Designing a nanobody against a DUF1844 protein

The target was a DUF1844 domain-containing protein from Actinomycetes, possibly just one domain of the full protein.

Target sequence: MAQEPHSTSATRDLMRLSAVEILGAHATDLMTAAAVKLGLFENTEEEQDLAEARILIEALAGLINAAAPQLGHHHAAPLRDGLSTLQKAFREAQEIPDPPGEGPGEGQSRRR

The binder was a nanobody (VHH) of 112 residues, numbered here sequentially along the chain.

Starting sequence: EVQLVESGGGLVQAGGSLRLSCVASGIAFEFIPMAWYRQPPGNERDWVATIRISKTEYADSVKGRFTVSRDNAKNTLYLQMNSLEPEDTATYYCWDDVRKIWGQGTLVTVSS

Folding the sequences together gives this model.
């Protein structure tokens, strides 16, 4: 594949990034990946895989919970909003909903 | 059907400013890595800037003069272009890195 659009190699230069930058970059990658696995985009609708989405959302929630104190409110808020949107979309995609509090990333918030 | 529509281009004097907009149709806009590219007359399409969730990157030729941003509530990507130079003359395109689609482009002409 051609290098157009811009390569993601800059986001993988771990030797030059601060921990906060690394955590933020990974959180954004996990958000997009989870949205893909949820089939939220027209080109990914047939690729829906709720088992994969659950894993990604659970990991994303853990990352955000760990990183939020270091990121500060202004930087963490978009990530929390995105997580909430993904959790809602996950529940709406389930044929049989998880019990309350047992959806992906919900146990992380409650200190399982 | 998902589409991207750019606007805000026009004729501007060197040293001036323009703000481009790219309105995306479809859902889950907040999770999409988006980019701006430009195609000078008779040349290849060049990368300008990328935004992933809220993290931004810029081509060296536009750093400090251009700012990419997004308004997720309006499904809109922006490019604020300041200190414009004749070399910035191009058709500007937005790019959706999940759905792999281009907008129709908006022409920016910078006169000396």
């Amino acid at each position: 594949m051609a290098q157009e659009p811009h390569s993601t190699s800059a986001t993988r230069d771990l030797m030059r990034l601060s921990a906060v930058e690394i955590l933020g970059a990974h959180a954004t990658d996990l958000m997009t990946a989870a949205a893909v696995k949820l089939g939220l985009f027209e080109n990914t609708e047939e690729e829906q895989d709720l088992a994969e989405a659950r894993i990604l959302i659970e990991a994303l929630a853990g990352l955000i919970n760990a990183a939020a104190p270091q990121l500060g409110h202004h930087h963490a808020a978009p990530l929390r909003d995105g997580l909430s949107t993904l959790q809602k979309a996950f529940r709406e995609a389930q044929e049989i909903p998880d019990p309350p509090g047992e959806g992906p990333g919900e146990g992380q918030s409650r200190r399982r | 059907e998902v589409q991207l529509v750019e606007s805000g281009g026009g004729l501007v004097q060197a040293g001036g400013s323009l703000r481009l907009s790219c309105v995306a149709s479809g859902i889950a806009f907040e999770f999409i890595p988006m980019a701006w590219y430009r195609q000078p007359p008779g040349n290849e399409r060049d990368w300008v800037a990328t935004i992933r969730i809220s993290k931004t990157e810029y081509a060296d030729s536009v750093k400090g003069r251009f700012t990419v941003s997004r308004d997720n509530a309006k499904n809109t990507l922006y490019l604020q272009m300041n200190s414009l130079e004749p070399e910035d003359t191009a058709t500007y395109y937005c790019w959706d890195d999940v759905r792999k689609i281009w907008g129709q482009g908006t022409l920016v002409t910078v006169s000396s």

The site combined a helical face of the target, including T28, M31, T32 and P78 to L86, with the loop around L40 to N43 and the N-terminal segment around P5. At the start, the binder's CDR1 lay against helices and loop, CDR2 against the helical face, and CDR3 against the loop and P5. No binding was measured: every structure and outcome here was computed.

Variant 1. Relative to the running best, still the starting design, P33H was predicted to weaken the interaction with the target. In CDR1, P33 had packed against target T32, whereas the histidine variant could not be placed reliably on the target. Proline is compact and restrains the backbone, so a larger, polar ring may have spoiled the fit or the loop's shape.

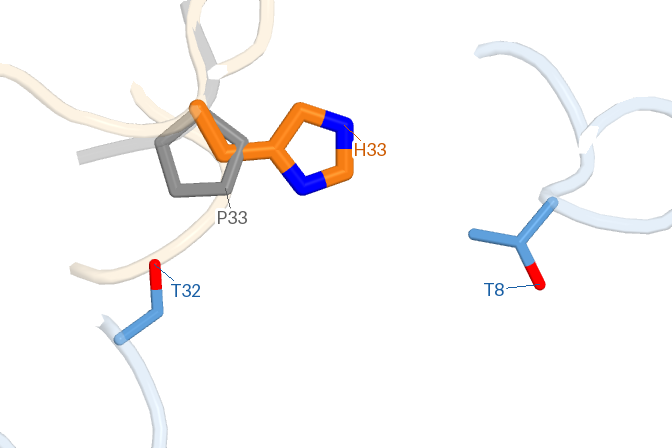
P33H laid onto the earlier design's pose near target T8 and T32, with the old side chain gray, the new one orange and target residues blue. These views use one predicted model apiece and draw its polar contacts as dashes; only those that persist from model to model count as bonds in the text.

Variant 2. E30Q/F31H/D97I probably impaired binding severely, by the prediction. F31 in CDR1 had nestled among target M31, A35, F41, G82, T85 and L86, its backbone hydrogen-bonded to target T32. Binder E30 and D97 had only grazed target T85 and P5, respectively. No dependable binding mode emerged. A polar histidine in that largely hydrophobic patch was the likeliest cause, though no mutation was isolated.

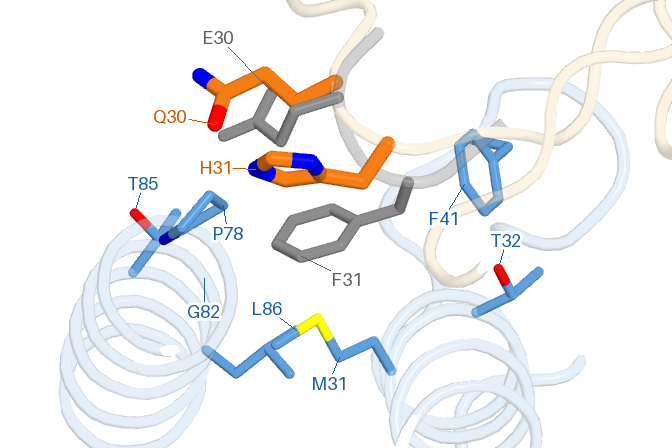
F31H and E30Q laid onto the earlier design's pose near target M31, F41, T85 and L86.

Variant 3. In silico, F31N/I53L/R99F lowered affinity for the target. Besides the phenylalanine, it replaced I53 in CDR2, which had rested on target T28 and M31, and R99 in CDR3, which had formed a salt bridge with target E42. The modelled placement was again uncertain. A second polar replacement of F31 had fared poorly, but either accompanying mutation could have contributed.

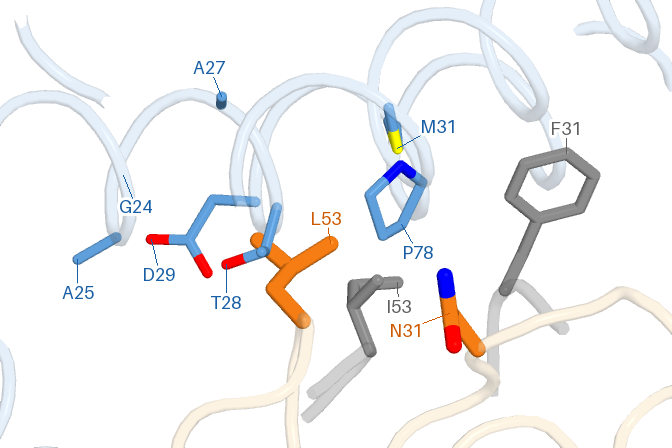
F31N and I53L laid onto the earlier design's pose near target T28, M31 and P78.

Variant 4. The binder carrying V98S was predicted to underperform the running best. In CDR3, V98 had leaned on target F41 while its backbone hydrogen-bonded to target N43. With serine, the binder found no convincing position. Serine has the same backbone groups, which suggested that the missing ingredient was valine's nonpolar, branched side chain.

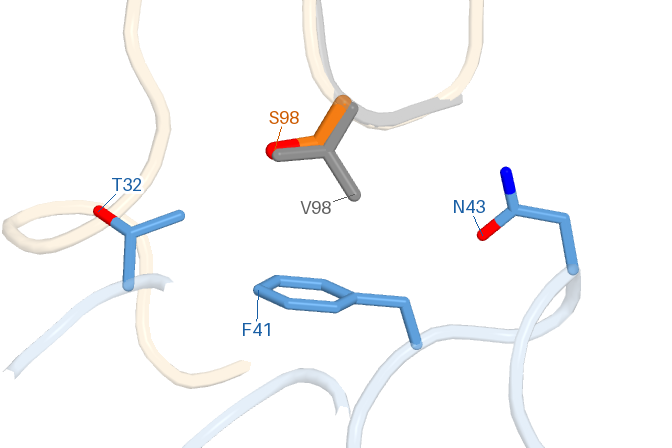
V98S laid onto the earlier design's pose near target T32, F41 and N43.

Variant 5. For R99Q, the predicted verdict was a gain. The CDR3 arginine gave up its salt bridge with target E42, and glutamine settled against target N43 instead. An exposed salt bridge can be worth little once both charges shed water, and a shorter, neutral amide may have suited this loop better. This variant became the running best.

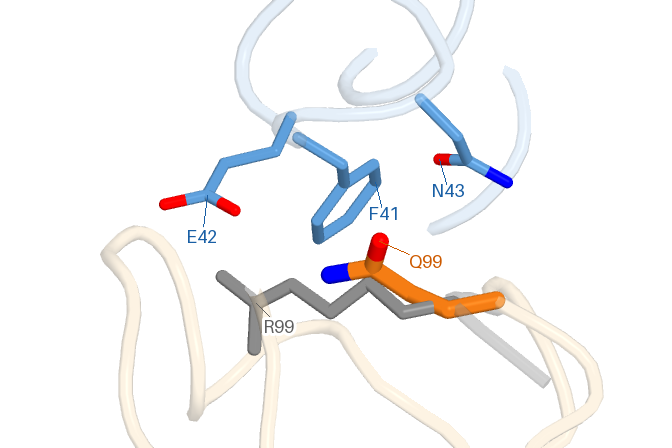
R99Q beside target F41, E42 and N43.

Variant 6. Relative to the running best, V98I made the predicted interaction neither stronger nor weaker. Isoleucine kept both the packing against target F41 and the backbone hydrogen bond to target N43. Unlike serine, it preserved the branched hydrocarbon, though its extra carbon brought no evident benefit. Valine was retained.

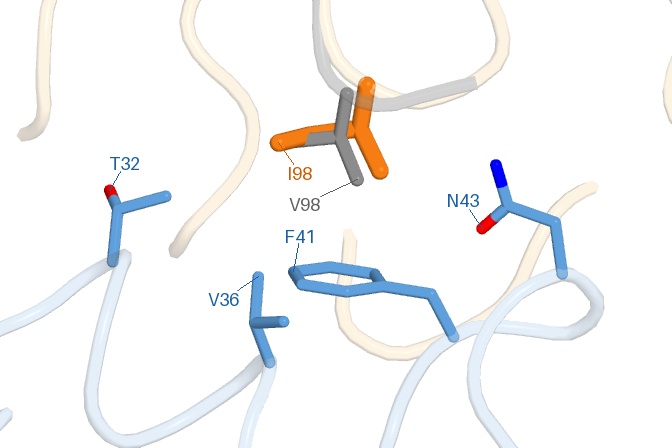
V98I beside target V36, F41 and N43.

Variant 7. S54W probably impaired binding, according to the model. The CDR2 serine had touched target P78; tryptophan left it for target V20, G24, T28 and L79, while binder Q99 picked up target F41. The added contacts did not account for the decline, although accommodating so large a ring may have strained the fit.

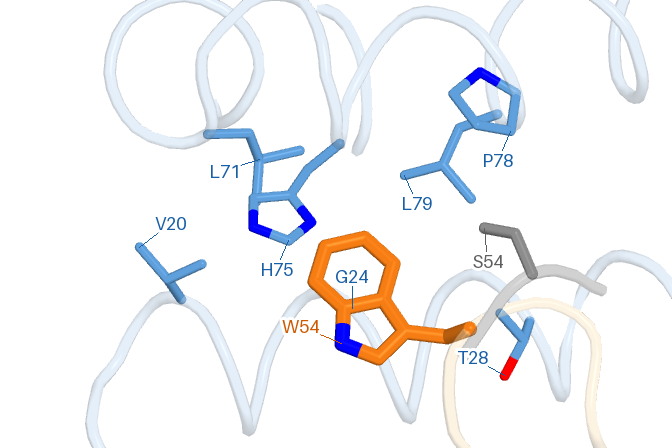
S54W among target V20, G24, T28, P78 and L79.

Variant 8. In silico, K55Y raised affinity for the target. The CDR2 lysine had merely brushed target G24 and A25. Tyrosine lay against target G24, T28, H75 and L79 and hydrogen-bonded to the backbone of H75. Glycine leaves room on a helix surface, which plausibly suited a flat ring with a polar tip. Binder R52 also came near the like-charged target R12, yet the variant became the running best.

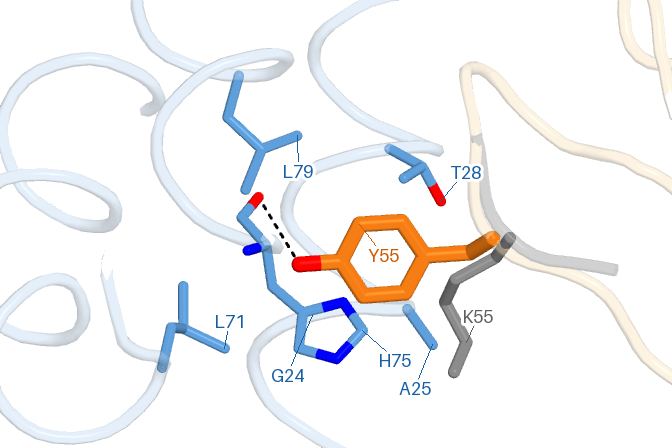
K55Y among target G24, T28, H75 and L79.

Variant 9. The binder carrying S54W, now alongside Y55, was predicted to fall far short of the running best. Tryptophan exchanged target P78 for V20, G24, H75 and L79, largely the surface Y55 already used, so the rings may have competed. Farther away, binder F31 lost target F41, and binder Q99 met F41 but lost a hydrogen bond to target N43.

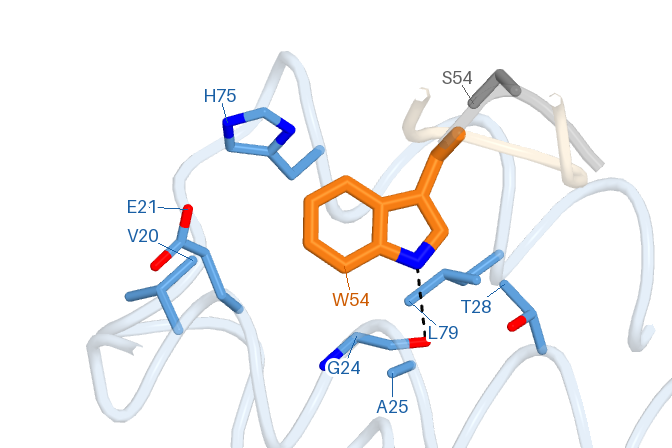
S54W near target V20, G24, H75 and L79.

Variant 10. For A28P, the predicted verdict was a large loss. In CDR1, alanine had fitted against target L40 and F41; proline kept only F41. Binder F31 lost target F41, P33 lost target T32, and V98 lost its backbone bond to target N43. New contacts from binder I53 and Q99 did not compensate. Such scattered changes suggested that proline had distorted CDR1.

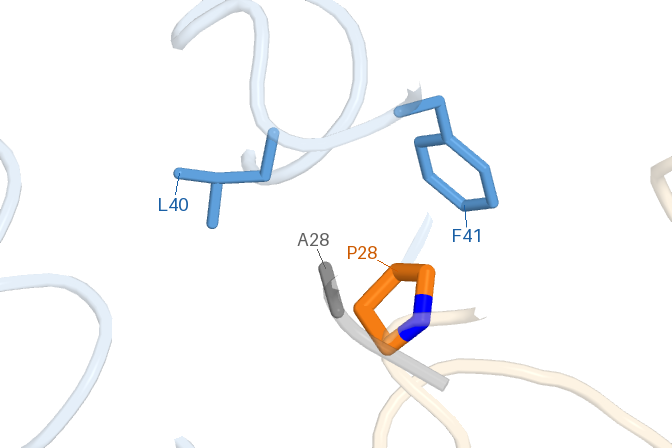
A28P beside target L40 and F41.

Variant 11. Relative to the running best, V98G made the predicted interaction much weaker. Glycine removed the side chain that had covered target F41, and no trustworthy arrangement of the complex was obtained. Together with serine and isoleucine, this suggested that position 98 needed hydrophobic bulk, perhaps also to steady the backbone facing target N43.

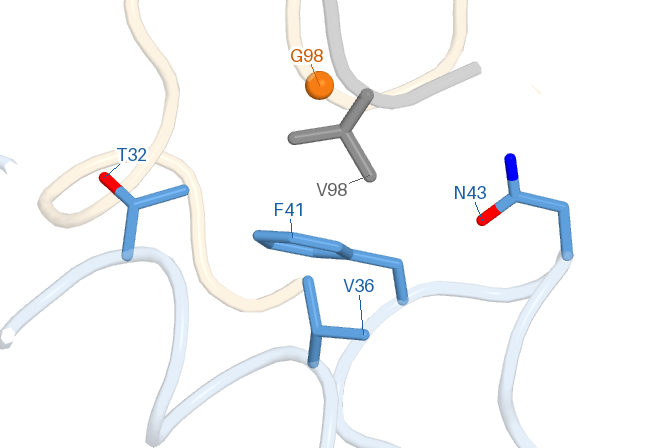
V98G near target V36, F41 and N43.

Variant 12. I53P/S54T/Y55L probably made little difference to binding, by the prediction. In CDR2, P53 kept target M31 but lost T28, while L55 traded tyrosine's contacts and hydrogen bond for packing on target A25 and T28. T54 hydrogen-bonded to target T28 through side chain and backbone and touched target M31, P78 and L79. Binder R52 also reached T28. Gains may have offset losses, and the running best stayed unchanged.

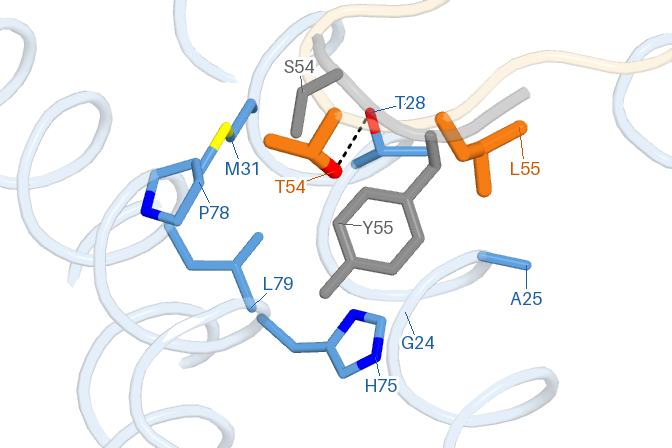
Y55L and S54T near target A25, T28, M31, P78 and L79.

Variant 13. In silico, I27F/I32P/Y55F sharply lowered affinity for the target. In CDR1, I27 had touched target L40, F41 and E42, but phenylalanine reached only F41; P32 kept isoleucine's contact with F41. Lacking the hydroxyl, F55 lost the hydrogen bond to target H75, along with packing on target T28 and L79. Binder F31 and P33 also lost contacts. The blame could not be divided among the mutations.

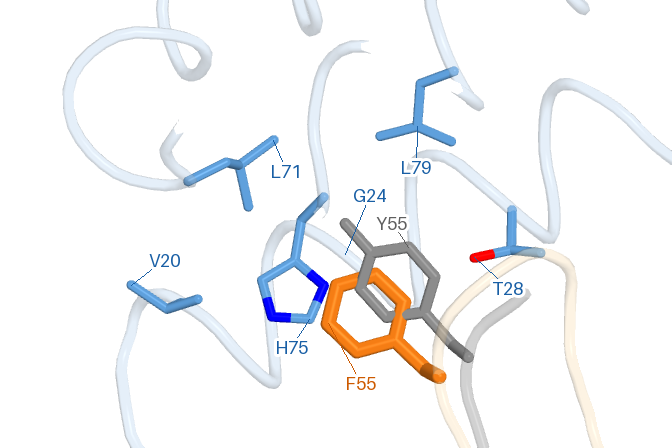
Y55F near target G24, T28, H75 and L79.

Variant 14. The binder carrying I32Y was predicted to underperform the running best by a wide margin. Tyrosine in CDR1 still packed on target F41, as isoleucine had, and binder R52 even moved away from target R12 and touched T28. The contacts left the result unexplained; possibly the aromatic ring was too bulky for this position.

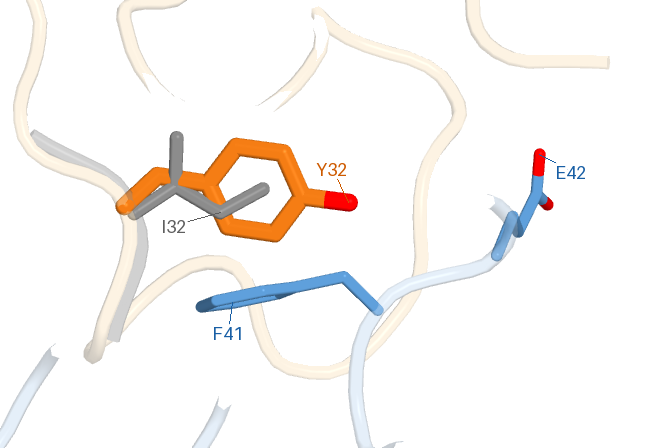
I32Y beside target F41 and E42.

Variant 15. For I27K/E30S/V98I, the predicted verdict was a gain. K27 gave up target L40 and F41 but packed on target E42, made a backbone hydrogen bond to it, and formed a salt bridge with target E45. S30 had no lasting contact, and I98 reproduced valine's. V98I alone had been neutral, so a better charge match between CDR1 and the acidic loop was plausible, though neither CDR1 mutation was isolated. All three were carried forward.

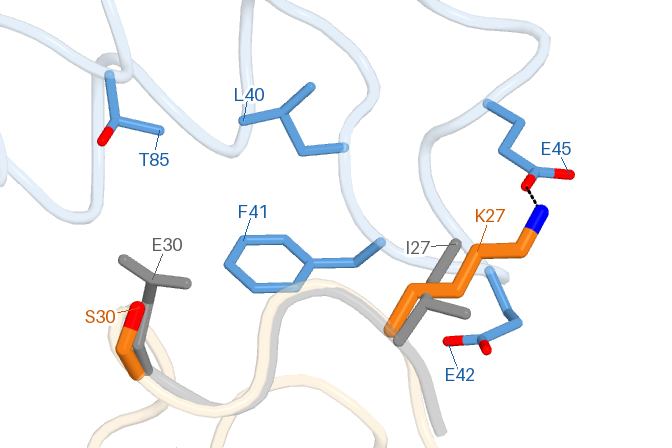
I27K and E30S with target L40, F41, E42, E45 and T85.

Variant 16. Relative to the new running best, A28P made the predicted interaction far weaker. This time proline kept both of alanine's partners, target L40 and F41, but neighbouring binder K27 lost all its interactions with target E42 and E45. On both backgrounds the damage spread beyond position 28, consistent with proline forcing an unsuitable backbone shape.

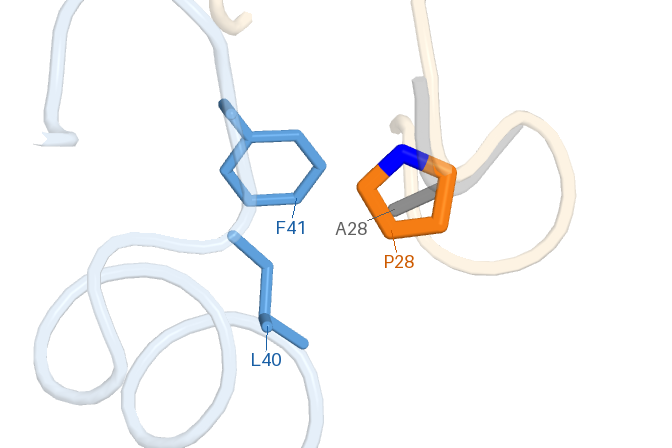
A28P against target L40 and F41.

Variant 17. R52W probably impaired binding greatly, according to the model. The CDR2 arginine had formed a salt bridge with target D29, despite lying near target R12. Tryptophan packed on target T28, which binder Y55 then lost. Neither relief from the like charge nor new hydrogen bonds from binder S54 to target T28 and H75 compensated. This salt bridge, unlike that of R99, appeared valuable, though tryptophan's bulk may also have hurt.

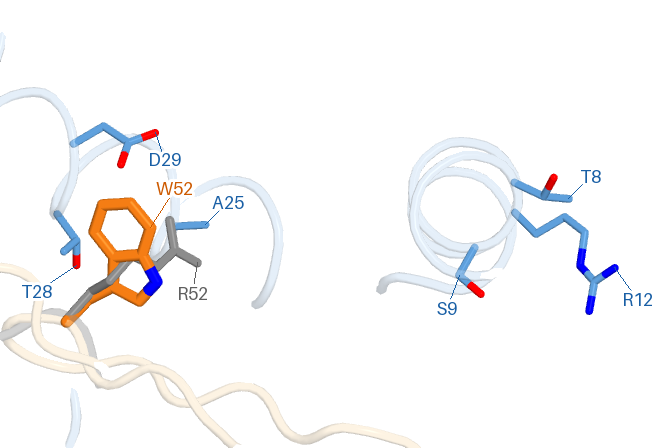
R52W near target R12, T28 and D29.

Variant 18. In silico, A35Y/W95Y/D97G lowered affinity for the target steeply. Binder A35 had made no lasting contact, whereas Y35 joined Y95 on target P5, which W95 had already touched. Position 97 stayed clear of the target. Elsewhere, binder R52 and S54 gained target T28, but P33, S54 and Y55 lost target T32, P78 and G24, respectively. Crowding or a looser CDR3 might have shifted the binder.

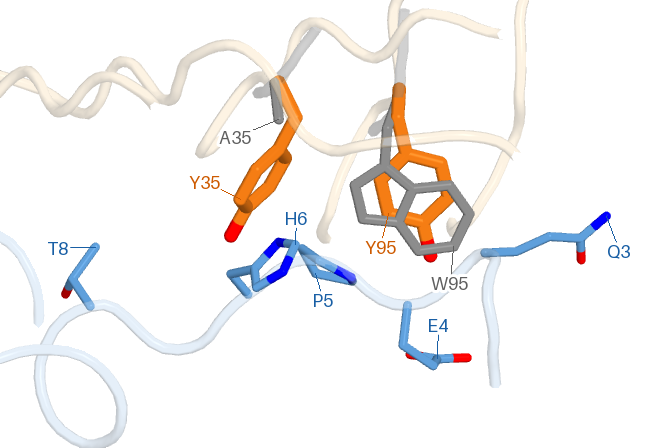
W95Y and A35Y near target E4, P5 and H6.

Variant 19. The binder carrying S54W on the current background was predicted to trail the running best badly. Tryptophan left target P78, spread over target V20, E21, G24, H75 and L79, and hydrogen-bonded to the H75 backbone, while binder Y55 lost target G24. Competition between the rings may have deepened the loss, but tryptophan had also hurt before Y55 was present, suggesting that it was simply too large here.

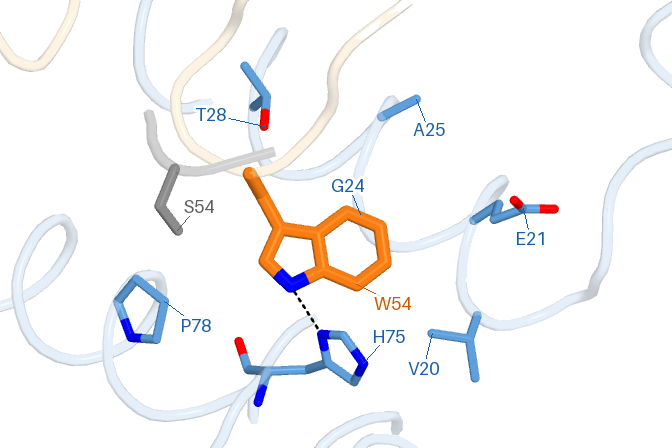
S54W near target V20, E21, G24, H75 and P78.

The best design overall was variant 15, which differed from the start by I27K/E30S/K55Y/V98I/R99Q. It was predicted to bind far better than the starting design, with a confidently modelled interface.

Final sequence: EVQLVESGGGLVQAGGSLRLSCVASGKAFSFIPMAWYRQPPGNERDWVATIRISYTEYADSVKGRFTVSRDNAKNTLYLQMNSLEPEDTATYYCWDDIQKIWGQGTLVTVSS

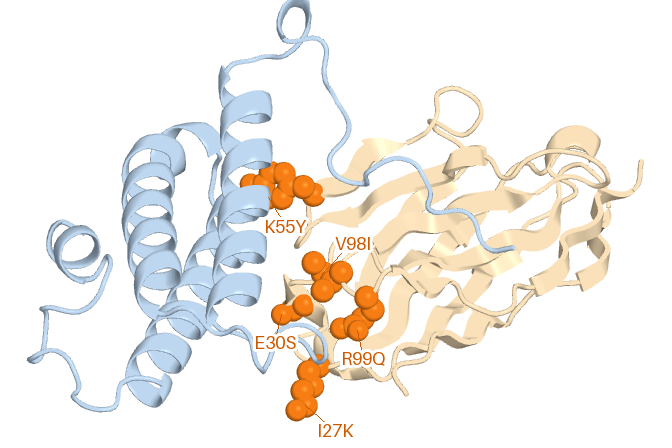
The final complex, with the target pale blue, the binder pale orange and side chains that differ from the start as orange spheres.

The predictions favored a hydrophobic centre, with binder F31 in the patch around target M31, A35 and L86, and binder A28, I32 and a valine or isoleucine at 98 gathered around target F41. On the helical face they favored P33 against target T32, arginine at 52 opposite target D29, a small residue at 54, and tyrosine at 55 reaching the target H75 backbone, although a jointly changed CDR2 with T54 and L55 did about as well. Along the target's acidic loop they favored glutamine at 99 beside N43 and, as part of a combined change, lysine at 27 facing E42 and E45.

The predictions disfavored proline at binder position 28, tyrosine at 32, histidine at 33, tryptophan at 52 or 54, and serine or glycine at 98. Polar replacements of F31 also fared poorly, though only ever tested with other mutations. Extra contacts from a bulky side chain were no guarantee of better predicted binding, particularly when they came at a neighbour's expense.